The target is an HTH araC/xylS-type domain-containing protein from Paenibacillus.

Target sequence: MREIQSKYGLQDLICWMDVIIQKWMEQTRKEMGEKKSNKLVEQVKHYVEMNYAEEISFEAIAKGLFVHPKYLSQLFKRVTGENFVSYVNGYRIQRAMELLQSGHYMVYEVSEMTGFRNATYFSQVFKMLTGKSPSEVG

Starting nanobody binder, numbered sequentially along the chain: QVQLQESGGGLVQAGGSLRLSCAASGSISESDALGWYRQAPGKQREFVAISYFDMTKYAGSVKGRFTISRDNAKNTVYLQMNSLEPEDTAVYYCNVNTPEGSYWGQGTQVTVSA

The two are predicted to dock like this:
Amino acid sequence: MREIQSKYGLQDLICWMDVIIQKWMEQTRKEMGEKKSNKLVEQVKHYVEMNYAEEISFEAIAKGLFVHPKYLSQLFKRVTGENFVSYVNGYRIQRAMELLQSGHYMVYEVSEMTGFRNATYFSQVFKMLTGKSPSEVG
Amino acid sequence: QVQLQESGGGLVQAGGSLRLSCAASGSISESDALGWYRQAPGKQREFVAISYFDMTKYAGSVKGRFTISRDNAKNTVYLQMNSLEPEDTAVYYCNVNTPEGSYWGQGTQVTVSA
């Protein structure tokens, strides 16, 4: 303390401590925000994993997490790199591939089992994401 | 219900360009699969191009010459056709596949003269 005052004034020390405290508070705020954001996104992913075969309402998910849908949508895109509907369709197509490869189901059955209400849309999305039509796999 | 109207077809010389437009009566979203198909006289309708989010795919015969694009704010999908050949002569159809249904336009004629 005495050596610090001999090289620097007391006001300079107070300024440096304030700067350090402000930077520490900002870093802590950022880290807590990132942890909360990752938690919200993992909860959305878990909801999709458990409910993909059913109608999914993004607005209902956001309501259950006590966040605005626009905020959650932007957050999901920022953290995962993809739009929520794209994520859901990707997960559904992955499950559809497994079901088709089992050899036990017709294409229209797999479409319904994975939450697609429109079999033509299912087939188009499947081909876009896998490079093959559903009939080429099953 | 989505109604689709194609425009921009016509007669063009080989090596020329055309831009087809397809206006939708309802909202188009990134999750909709938007496509172009064509049918030449005496042939079956064939795939040309499709767009889904930021992904696109093309038939081998048009790859590098045709570009599909979309303007969701205008509810419109486009097909830019460059380096046209007589074999590209066909009726071109717009197609929109949504989670709820599949919709087609009435077609627009493209004729490429030698």

All structures and binding outcomes here are computed predictions, with no measurements behind them.

## Trial 1

Which direction does predicted binding move with the binder's CDR3 substitutions T98A and G101Y?

Prediction: Sharply downward. Both original residues hydrogen-bond through their backbones to target N118. The variant cannot be placed reliably, so its contacts are unknown, though a bulky tyrosine may distort the loop. The starting design remains the baseline, the best so far.

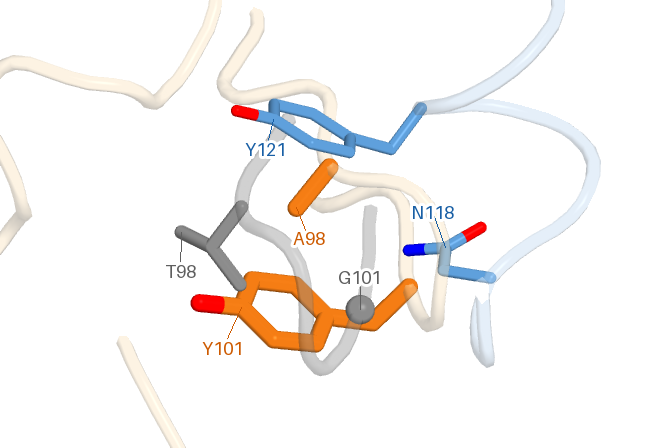
T98A and G101Y overlaid on the baseline pose near target N118 and Y121, with old side chains gray, new ones orange and target residues blue. Each close-up shows one of several predicted models, with close polar atoms joined by dashes; the text counts only contacts that most of the models share.

## Trial 2

Are A33V in CDR1 and N97A in CDR3 likely to make the binder stickier?

Prediction: Yes, likely much stickier. Where A33 only grazed target Y121 and Q124, valine packs against both, plausibly filling a gap. A97 keeps the contact with target Y121. Binder N95 gains a hydrogen bond to target Q124, while binder I50 loses contact with that residue and T98 loses its bond to target N118. Both substitutions enter the baseline, sharing the credit.

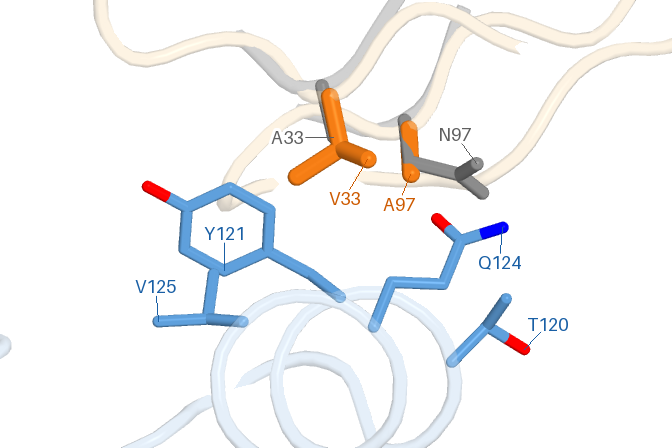
A33V and N97A beside target Y121 and Q124.

## Trial 3

Are F53L in CDR2 and S102Q in CDR3 expected to make the binder stick better?

Prediction: No, they make binding much worse. The F53 ring rests on target N83 and S86, whereas leucine reaches only S86. Glutamine gives up serine's packing on target T120. Binder M55, N95 and A97 also lose contacts, suggesting a wider disturbance.

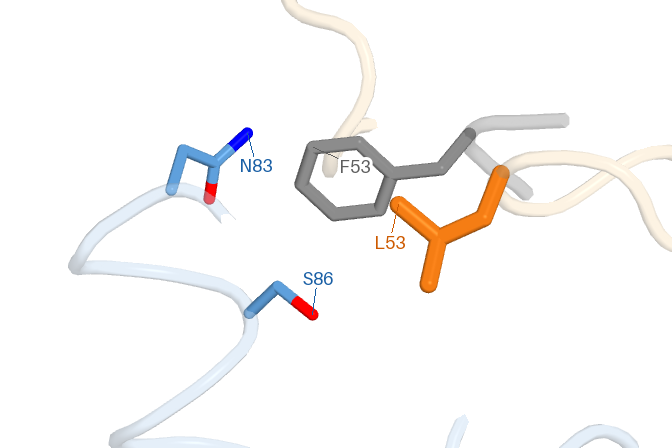
F53L beside target N83 and S86.

## Trial 4

Would a variant with K57T in CDR2 and S102D in CDR3 be expected to outcompete the baseline?

Prediction: Yes, plausibly it would. Binder position 57 still lies against target M128, and 102 against target T120, while the T98 and G101 backbones gain hydrogen bonds to target N118. CDR3 may be better seated, though either substitution could be responsible. Both are carried forward.

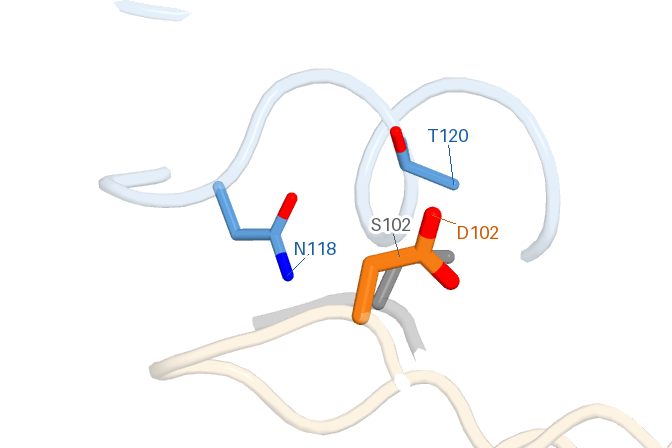
S102D beside target N118 and T120.

## Trial 5

Which predicted bin fits T57P in CDR2 with T98M in CDR3: stronger binder, weaker binder or no change?

Prediction: Weaker binder. Proline still touches target M128, but binder positions 98 and 101 lose their backbone bonds to target N118. Binder Y37 also loses its hydrogen bond to target Q124, and Y52 its contact with target L129. Proline's rigidity or the loss of threonine's branching may reshape the loops.

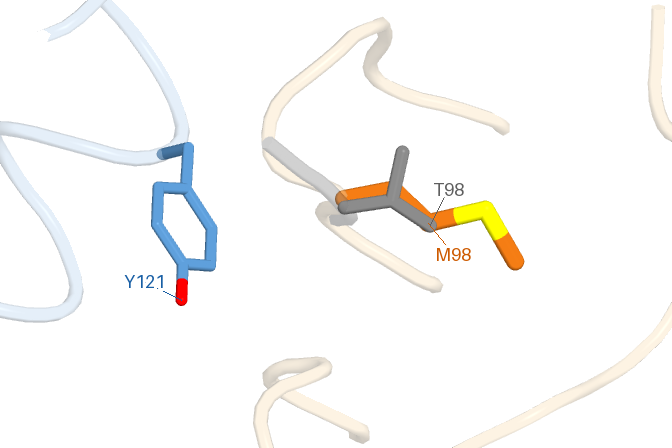
T98M beside target Y121.

## Trial 6

Are D32H in CDR1 and N95T in CDR3 likely to strengthen binding?

Prediction: No, probably neutral. D32 only brushed target Y121, and neither new residue holds a steady contact. The N95 hydrogen bond to target Q124 disappears, perhaps offset by a new one between binder D102 and target N118. The baseline stays.

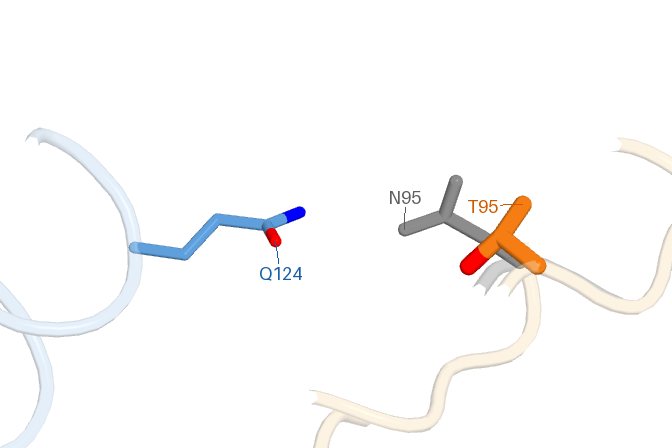
N95T beside target Q124.

## Trial 7

Which direction does predicted binding move with Y52R and T56V in CDR2?

Prediction: Steeply downward. Y52 hydrogen-bonds to target N89 and covers the target's hydrophobic V125, M128 and L129, while T56 hardly reaches M128. The variant has no dependable pose, but a charged arginine would plausibly suit this greasy patch poorly.

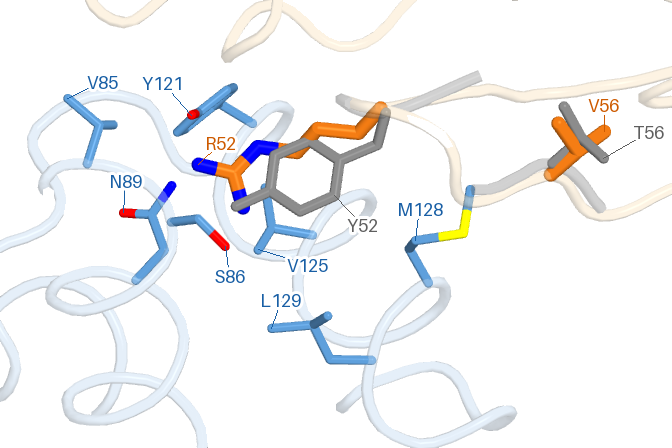
Y52R and T56V overlaid on the baseline pose near target N89, V125, M128 and L129.

## Trial 8

Are V33I in CDR1 and M55I in CDR2 likely to make the binder stickier?

Prediction: No, likely far less sticky. I33 adds target V125 to valine's contacts, but I55 keeps only target M128, losing L129. Binder N95 also loses its bond to target Q124. Isoleucine may be too bulky at 33, too short at 55, or both.

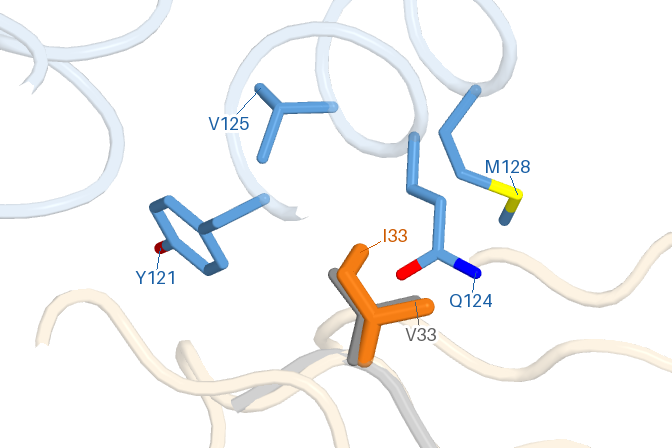
V33I beside target Y121, Q124 and V125.

## Trial 9

Are L34A in CDR1 and G101T in CDR3 expected to make the binder stick better?

Prediction: Yes, they improve binding. T101 keeps glycine's backbone bond to target N118, and binder P99 adds a backbone-to-backbone bond there, although Y52 loses contact with target L129. Threonine may steady the loop by being less flexible. Position 34 has no lasting target contact before or after, so any effect is presumably indirect. Both substitutions join the baseline.

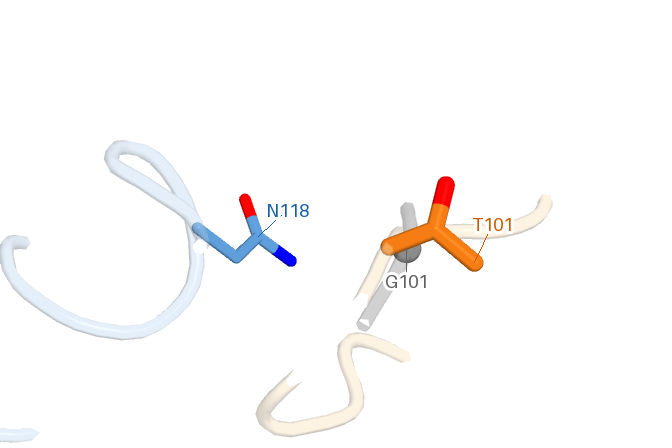
G101T beside target N118.

## Trial 10

Would a variant with S51N and F53M in CDR2 be expected to outcompete the baseline?

Prediction: No, plausibly it would lose. Position 51 only skims target M128 either way. Methionine at 53 keeps target S86 but loses N83, perhaps for want of a flat ring. New contacts from binder E30 to target N83 and binder Y52 to target L129 apparently do not compensate.

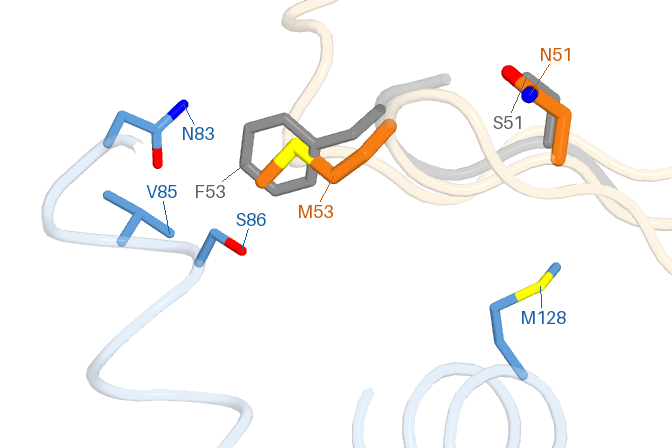
F53M and S51N with target N83, S86 and M128.

## Trial 11

Which predicted bin fits F53Q with M55L in CDR2: stronger binder, weaker binder or no change?

Prediction: Weaker binder. Polar glutamine scarcely meets target N83 and S86, where phenylalanine packed. Leucine holds target M128 but lacks methionine's reach to L129. Either loss of packing could account for the decline.

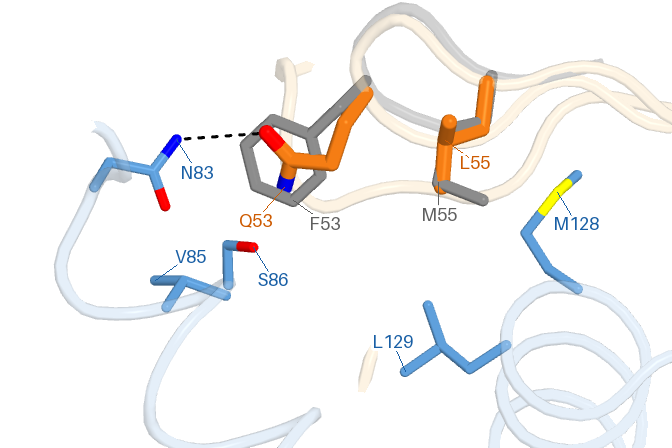
M55L and F53Q with target N83, S86, M128 and L129.

## Trial 12

Are T57I in CDR2 and N95H in CDR3 likely to strengthen binding?

Prediction: No, probably neutral. I57 keeps target M128 and picks up K127, which the binder's framework residue F47 releases. H95 loses asparagine's hydrogen bond to target Q124. Gains and losses may cancel, and neither substitution is kept.

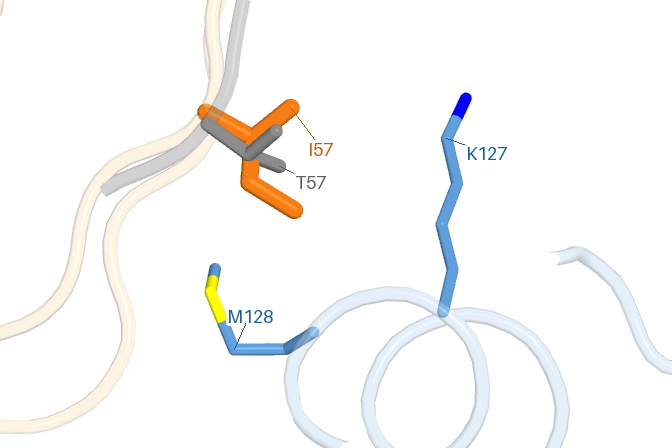
T57I beside target K127 and M128.

## Trial 13

Which direction does predicted binding move with F53Y and M55F in CDR2?

Prediction: Far downward. Tyrosine preserves the packing on target N83 and S86 and adds hydrogen bonds to N83 and the S86 backbone. F55 retains target M128 but loses L129. A rigid ring may fit badly at 55, though the contacts do not explain so large a drop.

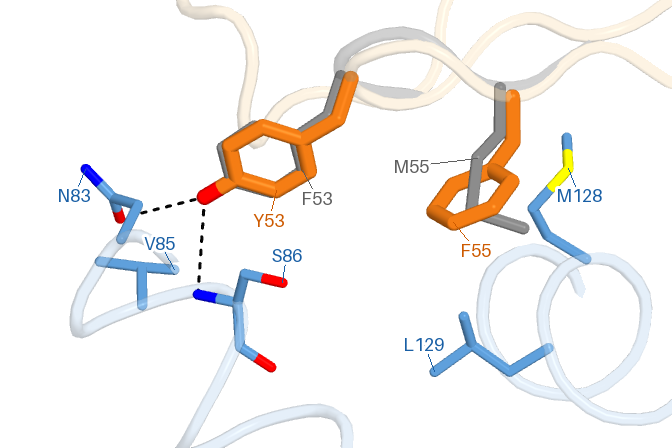
F53Y and M55F with target N83, S86, M128 and L129.

## Trial 14

Are T57I in CDR2 and N95I in CDR3 likely to make the binder stickier?

Prediction: No, likely much less sticky. I57 stays against target M128, and I95 cannot hydrogen-bond to target Q124. Only position 95 differs from trial 12, which implicates isoleucine there. Threonine and histidine also lost that bond in neutral variants, so the trouble may be a wholly nonpolar group near the target's polar T120 and Q124.

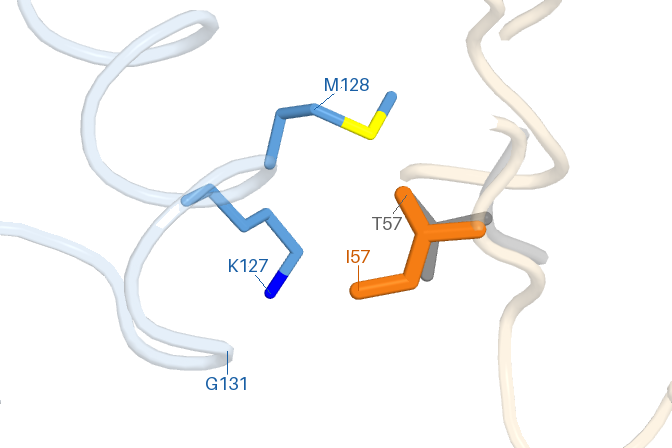
T57I beside target K127, M128 and G131.

## Trial 15

Are D32E and V33A in CDR1 expected to make the binder stick better?

Prediction: No, they make binding much worse. Position 32 still grazes target Y121, and alanine, like valine, meets target Y121 and Q124, so the contacts explain little. Valine may fill the space better, consistent with trial 2, but neither trial isolates it.

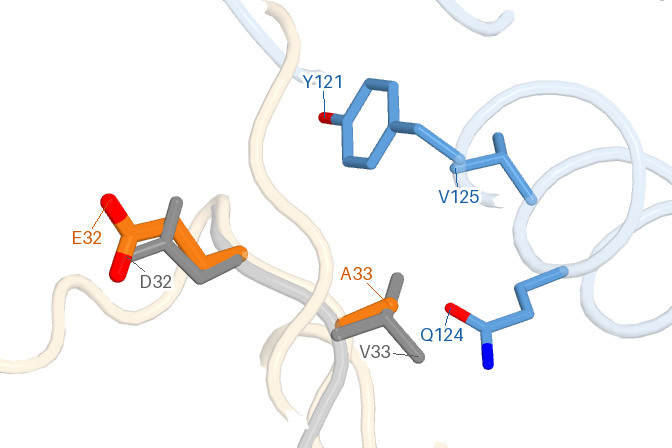
V33A and D32E beside target Y121, Q124 and V125.

## Trial 16

Would a variant with S51D and Y52V in CDR2 be expected to outcompete the baseline?

Prediction: No, plausibly it would lose by a wide margin. Valine keeps target M128 but loses tyrosine's hydrogen bond to N89 and packing against V125, probably because it is short and lacks a hydroxyl. Binder position 51 remains peripheral, while F53 shifts from target N83 to N89.

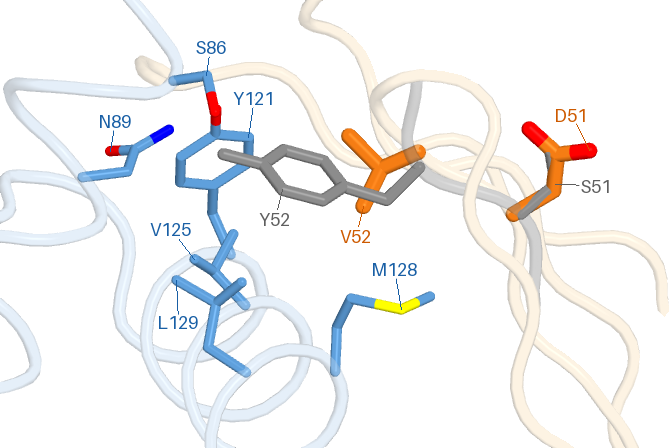
Y52V and S51D with target N89, V125 and M128.

## Trial 17

Which predicted bin fits Y52E with T56K in CDR2: stronger binder, weaker binder or no change?

Prediction: Much weaker binder. The baseline's Y52 engages target N89, V125 and M128, whereas T56 makes little contact. No trustworthy pose emerges for the variant. Together with trial 7, this suggests that neither charge can replace the ring at 52.

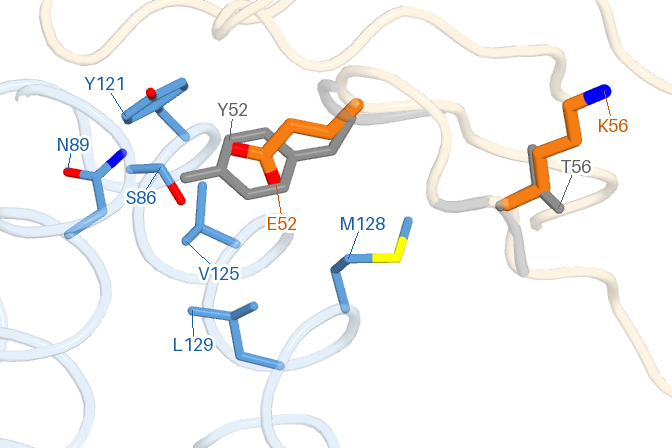
Y52E and T56K overlaid on the baseline pose near target N89, V125 and M128.

## Trial 18

Are S31Y in CDR1 and Y52V in CDR2 likely to strengthen binding?

Prediction: No, they probably weaken it greatly. Y31 preserves serine's contact with target V85 and backbone bond to target Y121, and binder E30 gains a hydrogen bond to target N83. V52 again loses target N89 and V125, making it the likelier cause.

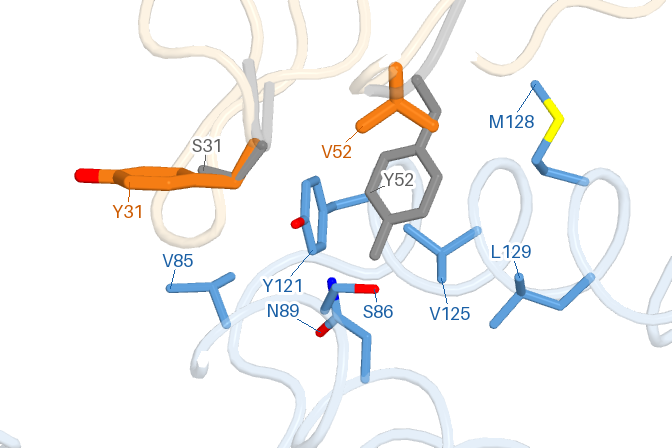
Y52V and S31Y with target V85, N89, Y121 and V125.

## The best design and what the target favors

The baseline set in trial 9 is best overall and is predicted to bind far better than the start. It carries A33V, L34A, K57T, N97A, G101T and S102D.

Final sequence: QVQLQESGGGLVQAGGSLRLSCAASGSISESDVAGWYRQAPGKQREFVAISYFDMTTYAGSVKGRFTISRDNAKNTVYLQMNSLEPEDTAVYYCNVATPETDYWGQGTQVTVSA

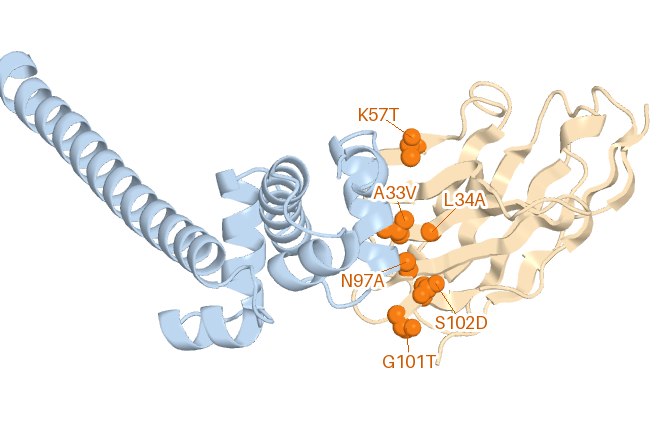
The final complex, with the target pale blue, the binder pale orange and side chains that differ from the start as orange spheres.

Because substitutions came in pairs, preferences at single positions are inferences. In CDR2, the predictions favor tyrosine at 52 to span target N89, V125 and M128, phenylalanine at 53 against target N83 and S86, and flexible methionine at 55 to reach target L129. Threonine suits 57, beside target M128.

Around target Y121 and Q124, they favor a medium-sized valine at 33, a small alanine at 97 and a polar residue at 95, with binder S31 and Y37 supplying hydrogen bonds. In CDR3, they favor T98, P99 and T101 offering their backbones to target N118, and D102 resting on target T120.

The predictions argue against charged or small residues at 52, non-aromatic residues at 53, branched or aromatic residues at 55, and isoleucine at 95. Replacing V33 or T98, or introducing P57 or Y101, also warrants caution. Extra contacts alone do not assure better predicted binding.